Mutating a minibinder against a Mucilaginibacter scramblase

The target is a scramblase from Mucilaginibacter: MEQFRSFDQLRTNELSVTRNGFFRPSFNLTDGQFIYGKLSYASLWKTVTILETAQKTWTIKRKGVFSRTLIITGQNEEELGMVIPEVWSRRIKLNMNNGFDAEFLNKKLFTRTFSLVNDRYGDILSIKTGLWSFKTPFNITFNLDLLKNIPDLPLMALLGVNLILIKQAQSAATAGVGS

The starting design is a 72-residue minibinder: SQLLRDFKEFVRVLRQAVADGDLTQEKIDFFLVALANFRAGFIEQNGEPSPDEPFIKQVRSLRRFLLAAKAQ

Predicted complex (target, then binder):
Amino acid sequence: MEQFRSFDQLRTNELSVTRNGFFRPSFNLTDGQFIYGKLSYASLWKTVTILETAQKTWTIKRKGVFSRTLIITGQNEEELGMVIPEVWSRRIKLNMNNGFDAEFLNKKLFTRTFSLVNDRYGDILSIKTGLWSFKTPFNITFNLDLLKNIPDLPLMALLGVNLILIKQAQSAATAGVGS
Amino acid sequence: SQLLRDFKEFVRVLRQAVADGDLTQEKIDFFLVALANFRAGFIEQNGEPSPDEPFIKQVRSLRRFLLAAKAQ
Repeated sequence: MEQFRSFDQLRTNELSVTRNGFFRPSFNLTDGQFIYGKLSYASLWKTVTILETAQKTWTIKRKGVFSRTLIITGQNEEELGMVIPEVWSRRIKLNMNNGFDAEFLNKKLFTRTFSLVNDRYGDILSIKTGLWSFKTPFNITFNLDLLKNIPDLPLMALLGVNLILIKQAQSAATAGVGS
Repeated sequence: SQLLRDFKEFVRVLRQAVADGDLTQEKIDFFLVALANFRAGFIEQNGEPSPDEPFIKQVRSLRRFLLAAKAQ
């Protein structure tokens, strides 16, 4: 069993996302010394995503075969919330059953920054993509002051990574192998 | 290497899906994404390949096969 360090023990407001493997990859959140979370897949076809941290595990599934809506499920298979991409917008809604609502969006066209924002708290986290290496494709910056006030901030970080990976897969399938 | 071990597994899984008659549009897209990842990972480890690099030739061949299957 892989050991995860709790987000409560972060000494910096940044984590790197590292890729392990090529066909059945997994992605770790790390500060270079410790691992704080992991994104992996329960099945070969990546139909079920597993998000793991020190204290909790979640599963992510599409609501249905033709739906882009994702369902967030806890360890006891309880539904905890939904991730709802807008068709004509770069916004993606996060609606948690506990009442927490937020949006993922690209704030600036040229920065390749994917941010989670909320009316109450403002900027919660940002994920930089783009020119990072294949092994370290993303970097996450957090507003750590919000850790006490936002339940499951680690979940939201891993969800953001998941959404970027889904979008990258869609782009690669359209462009073919050459991308 | 892990790249080559993963690629051998990829090829076995693809061949099995073809043999089972179970190469759906969603699975084709999944395999195309995997091929893009193999190419990117190879380049990161080894630099830009020569035109004659056997691994890259195999990736291109599988890509052509998958694109043809997707068109049906």

All structures and changes in binding described here are computed predictions, not measurements.

What happens when the binder's second helix takes F30H and F38D together?

Result: The candidate ranks far worse than the start. Binder F30 originally rests against target F23, L44, W45 and K46, and binder F38 against target F22 and F23. The mutant cannot be placed reliably on the target. Polar side chains probably suit this greasy surface poorly, though neither mutation can be blamed alone.

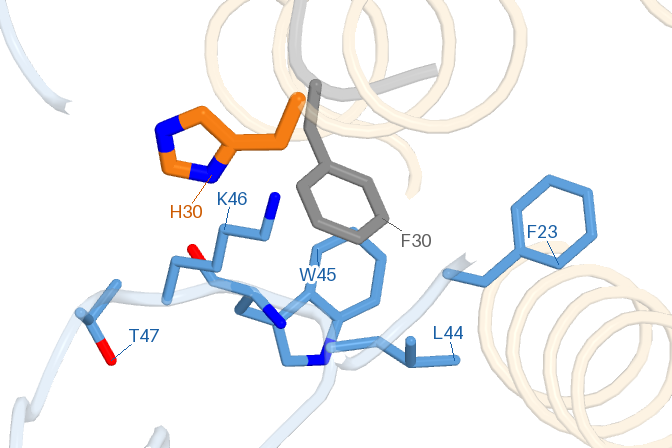
F30H beside target F23, L44, W45, K46 and T47, with the old side chain gray, the new one orange and target residues blue. In every panel, a dashed line is a polar contact in that particular model; the discussion ignores those that don't recur across predictions.

How does the binder fare with E9W in helix 1 and G41Y in helix 2?

Result: This pair is predicted to impair binding severely. Binder E9 lies against target F23 and forms a salt bridge with target R24, while binder G41 only grazes target F22 and F134. No dependable complex emerges for the mutant. Tryptophan removes the charge and tyrosine may crowd the space around glycine, so either could be responsible.

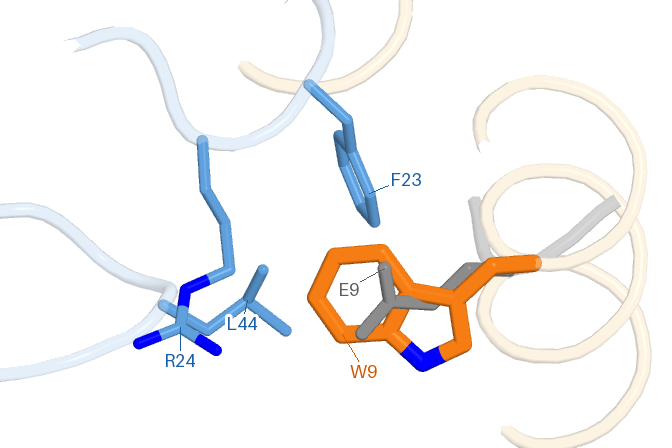
E9W with target F23, R24 and L44.

What does reversing a charge in helix 1 with K8E do?

Result: It ranks better, and K8E is carried forward in the running best. Neither residue at position 8 makes a lasting contact with the target. Elsewhere, binder E9 gains packing against target R24, and binder E26 loses its salt bridge to target R62. These indirect shifts do not clearly explain the gain.

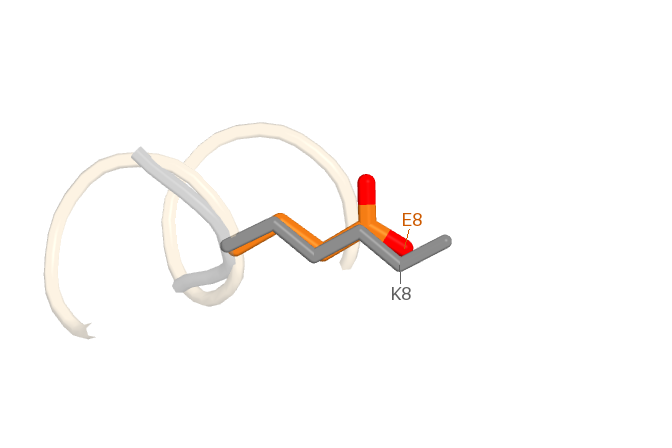
K8E, with no target residue close enough to draw.

And the opposite reversal next door, E9K?

Result: Predicted binding is strongly impaired. The lysine still touches target F23, but the salt bridge and packing with target R24 disappear. Binder Q2 and D6 also stop packing against target F22, as does binder A34 against target F23. Replacing an attraction to the arginine with a like charge is a plausible cause.

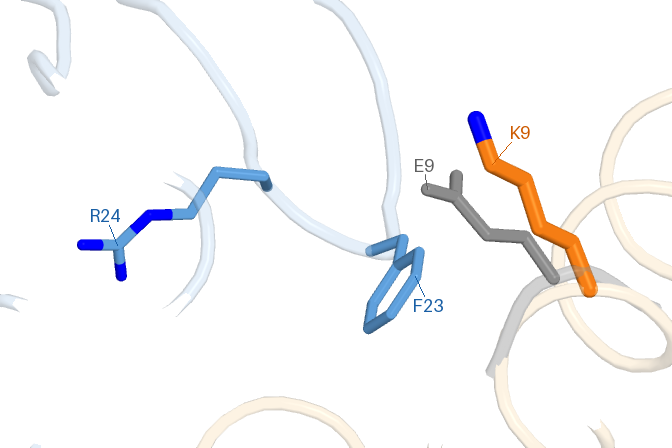
E9K with target F23 and R24.

What comes of pairing L35E in helix 2 with R63H in helix 3?

Result: The pair ranks far worse than the running best. Binder position 35 has no persistent target contact either way. Binder R63 skims target G176 and V177, whereas the histidine settles against G176, and binder E9 loses its packing on target R24. The contacts offer little to explain so large a drop, and the two effects cannot be separated.

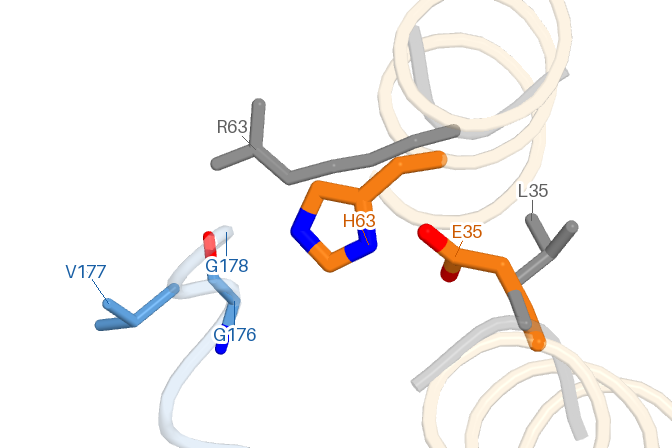
R63H and L35E, with target G176, V177 and G178.

How does a hydrophobic residue at binder position 9, E9I, compare?

Result: It ranks far worse. Isoleucine keeps the contact with target F23 but gives up target R24, and binder V13 loses target L44. Since isoleucine is neutral, repulsion cannot be the whole story at this position. The missing salt bridge is the likelier common thread.

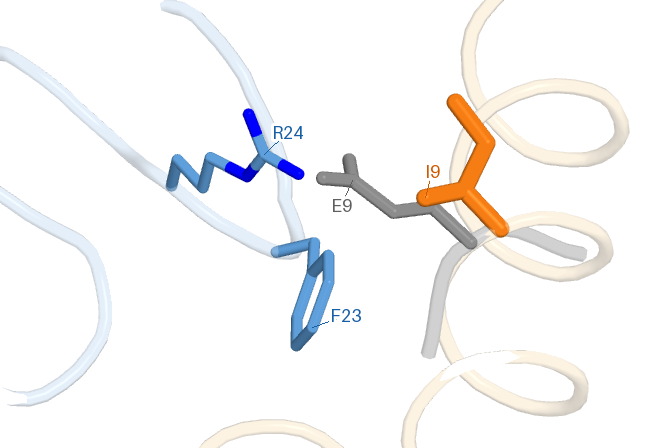
E9I with target F23 and R24.

What if helix 3 takes L62Y?

Result: The mutation is predicted to improve binding and joins K8E in the running best. Neither leucine nor tyrosine engages the target consistently, so the contacts give no explanation. An effect on how the binder's own helices fit together is possible.

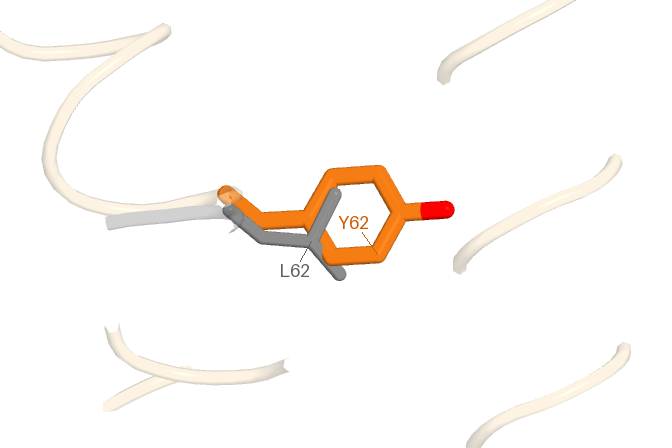
L62Y, with no target residue near enough to show.

What does D6L do in helix 1?

Result: The candidate ranks far worse. Binder D6 hydrogen-bonds to the backbone of target F22 and lies against target F22 and F23. With leucine, the binder's placement becomes uncertain. A greasy side chain might seem a natural partner for those rings, but it cannot make the hydrogen bond, which probably helps anchor this target loop.

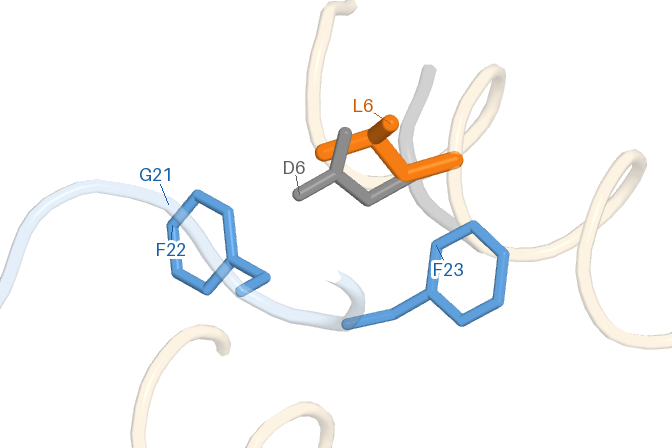
D6L with target G21, F22 and F23.

How does the binder respond to L67H in helix 3?

Result: Predicted binding is essentially unchanged, and the running best keeps L67. The leucine brushes target V177, and the histidine brushes target G176 instead. Such marginal contacts probably contribute little in either form.

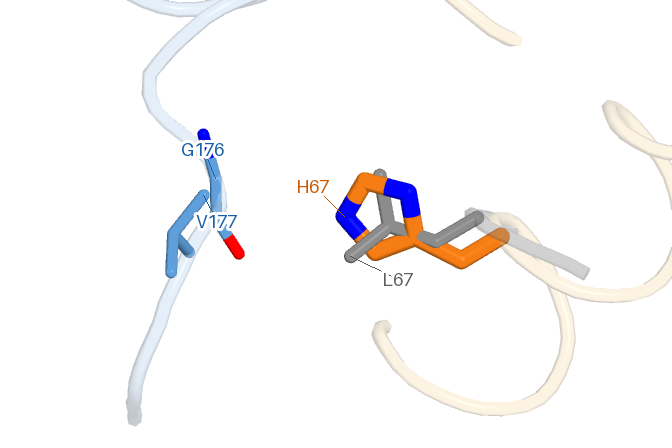
L67H with target G176 and V177.

What about adding a positive charge to helix 1 with Q16K?

Result: It ranks about the same and is not kept. Neither glutamine nor lysine maintains contact with the target, and both are long, polar residues comfortable in a helix, which may be why the swap matters so little.

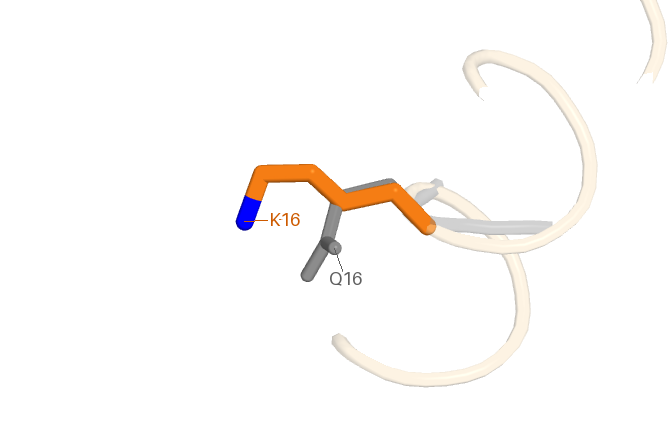
Q16K, with no target residue within drawing range.

What follows from K27L in helix 2?

Result: A large impairment of binding is predicted. Binder K27 lies against target W45, and the leucine variant has no trustworthy placement from which to read new contacts. Lysine can lay its long chain along a tryptophan ring and offer its charge to the ring face. Shorter, branched leucine may be unable to reproduce that fit.

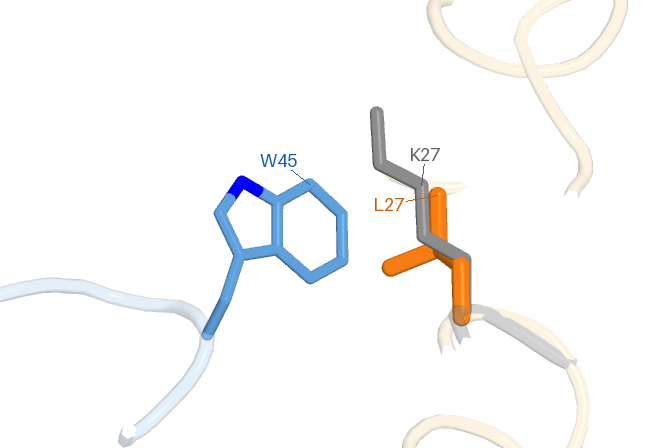
K27L with target W45, the variant laid onto the earlier design's pose.

How does F31N, a turn further along helix 2, fare?

Result: It ranks far worse. Binder F31 presses against target W45, while asparagine only grazes target F23 and W45. Binder A17 picks up target W45 and binder N37 gains a hydrogen bond to the backbone of target F22, but binder E9 and V33 lose packing on target R24 and A173, respectively. The new contacts apparently cannot replace an aromatic ring against the tryptophan.

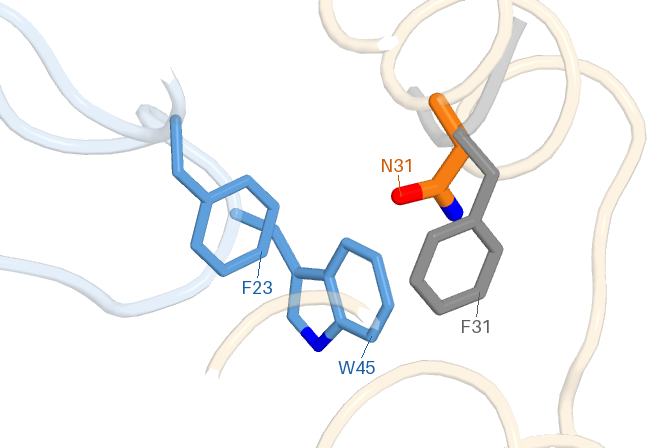
F31N with target F23 and W45.

What does one extra carbon in helix 1, V13L, change?

Result: It is predicted to impair binding greatly. Both side chains touch target F23 and L44, but packing is lost elsewhere: binder E9 on target R24, binder F30 on target L44, and binder V33 on target A173. Binder N37 again gains its bond to the target F22 backbone. The larger leucine may nudge the binder out of its close fit.

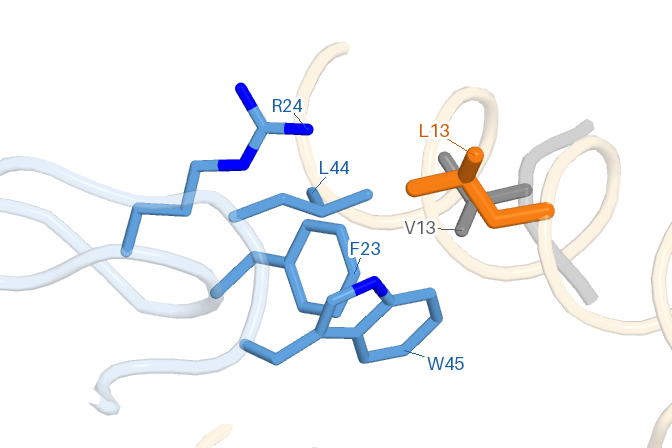
V13L with target F23, R24, L44 and W45.

How does arginine do at binder position 9, as E9R?

Result: This candidate ranks far worse. Arginine retains target F23 but loses both packing and salt bridge with target R24. New contacts from binder F31 to target F23 and from binder N37 to the target F22 backbone do not compensate. Every replacement tried here removes the negative charge, which points to the salt bridge as the important feature.

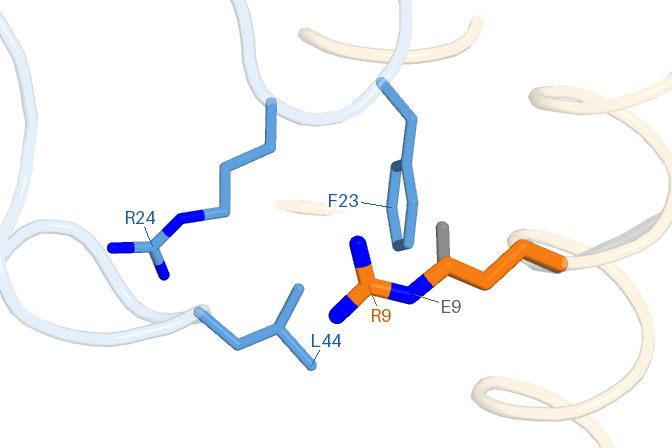
E9R with target F23, R24 and L44.

What is the effect of D29V in helix 2?

Result: It ranks worse than the running best. Valine touches target A173 just as aspartate does, but binder V33 loses its contact with that alanine. The branched valine may shift the local packing or suit this part of the helix less well.

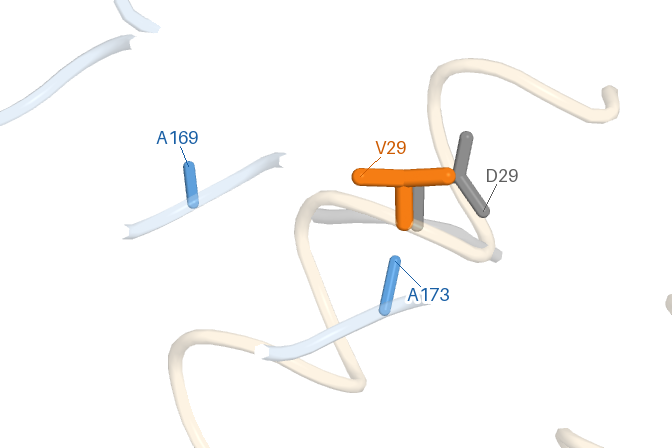
D29V with target A169 and A173.

What happens with F30V in helix 2 alongside K70R in helix 3?

Result: Together they are predicted to improve binding, and both are kept. Where binder F30 reaches target F23, L44, W45 and K46, valine meets only W45. Binder R70 preserves the hydrogen bond that K70 makes to the backbone of target A173. Binder F31 gains target F23 and binder N37 bonds to the target F22 backbone, while binder V33 loses target A173 and binder F38 loses target F23.

The smaller valine may let its neighbors resettle, but neither mutation is tested alone, so neither can take the credit. Binder N37's bond also appears in much poorer candidates and is clearly not sufficient.

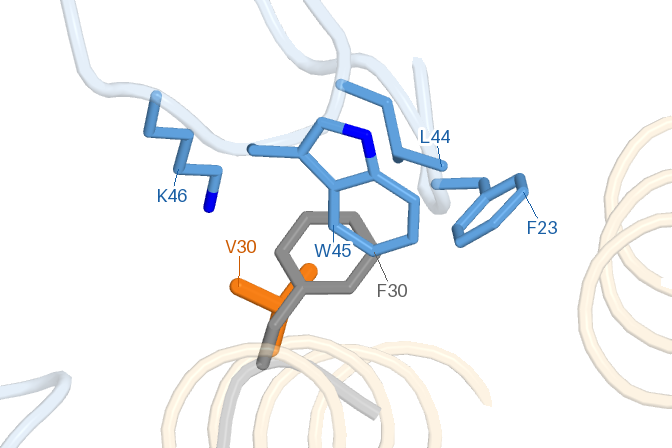
F30V with target F23, L44, W45 and K46.

The best design overall carries K8E, F30V, L62Y and K70R. It ranks far better than the start, and its interface is predicted with confidence.

Its sequence is: SQLLRDFEEFVRVLRQAVADGDLTQEKIDVFLVALANFRAGFIEQNGEPSPDEPFIKQVRSYRRFLLAARAQ

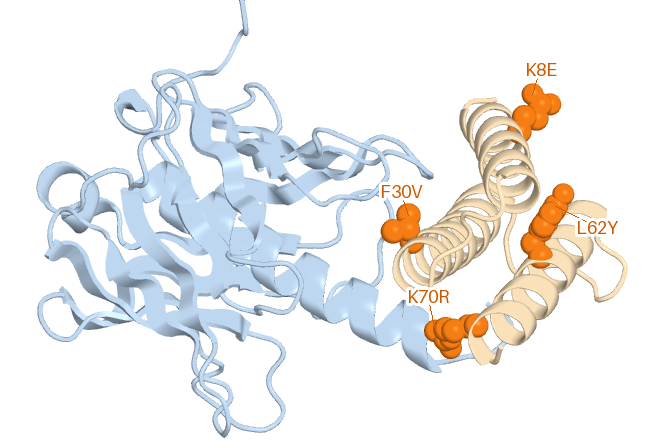
The whole final complex, with the target pale blue, the binder pale orange and side chains that differ from the start as orange spheres.

The predictions favor a binder that covers target F22, F23 and W45 with well-fitted hydrophobic side chains: aromatics at binder positions 10, 31 and 38, and compact residues at 13, 30 and 34. Around these they favor specific polar partners, with binder D6 bonding to the target F22 backbone, binder E9 pairing with target R24, and binder K27 lying against target W45. In the modelled complex, binder N37 also bridges target F22 and F134, binder E44 hydrogen-bonds to the target loop from S133 to K135, and binder R63 and R70 hold the target backbone at G176 and A173, though no candidate isolates their contributions.

For predicted binding, the things to avoid are removing the acid at binder position 6 or 9, enlarging V13, trading K27 for leucine or D29 for valine, and replacing the ring of F31 with a small polar group. Despite the target's greasy surface, the predictions favor keeping these charged partners around a closely fitted hydrophobic center.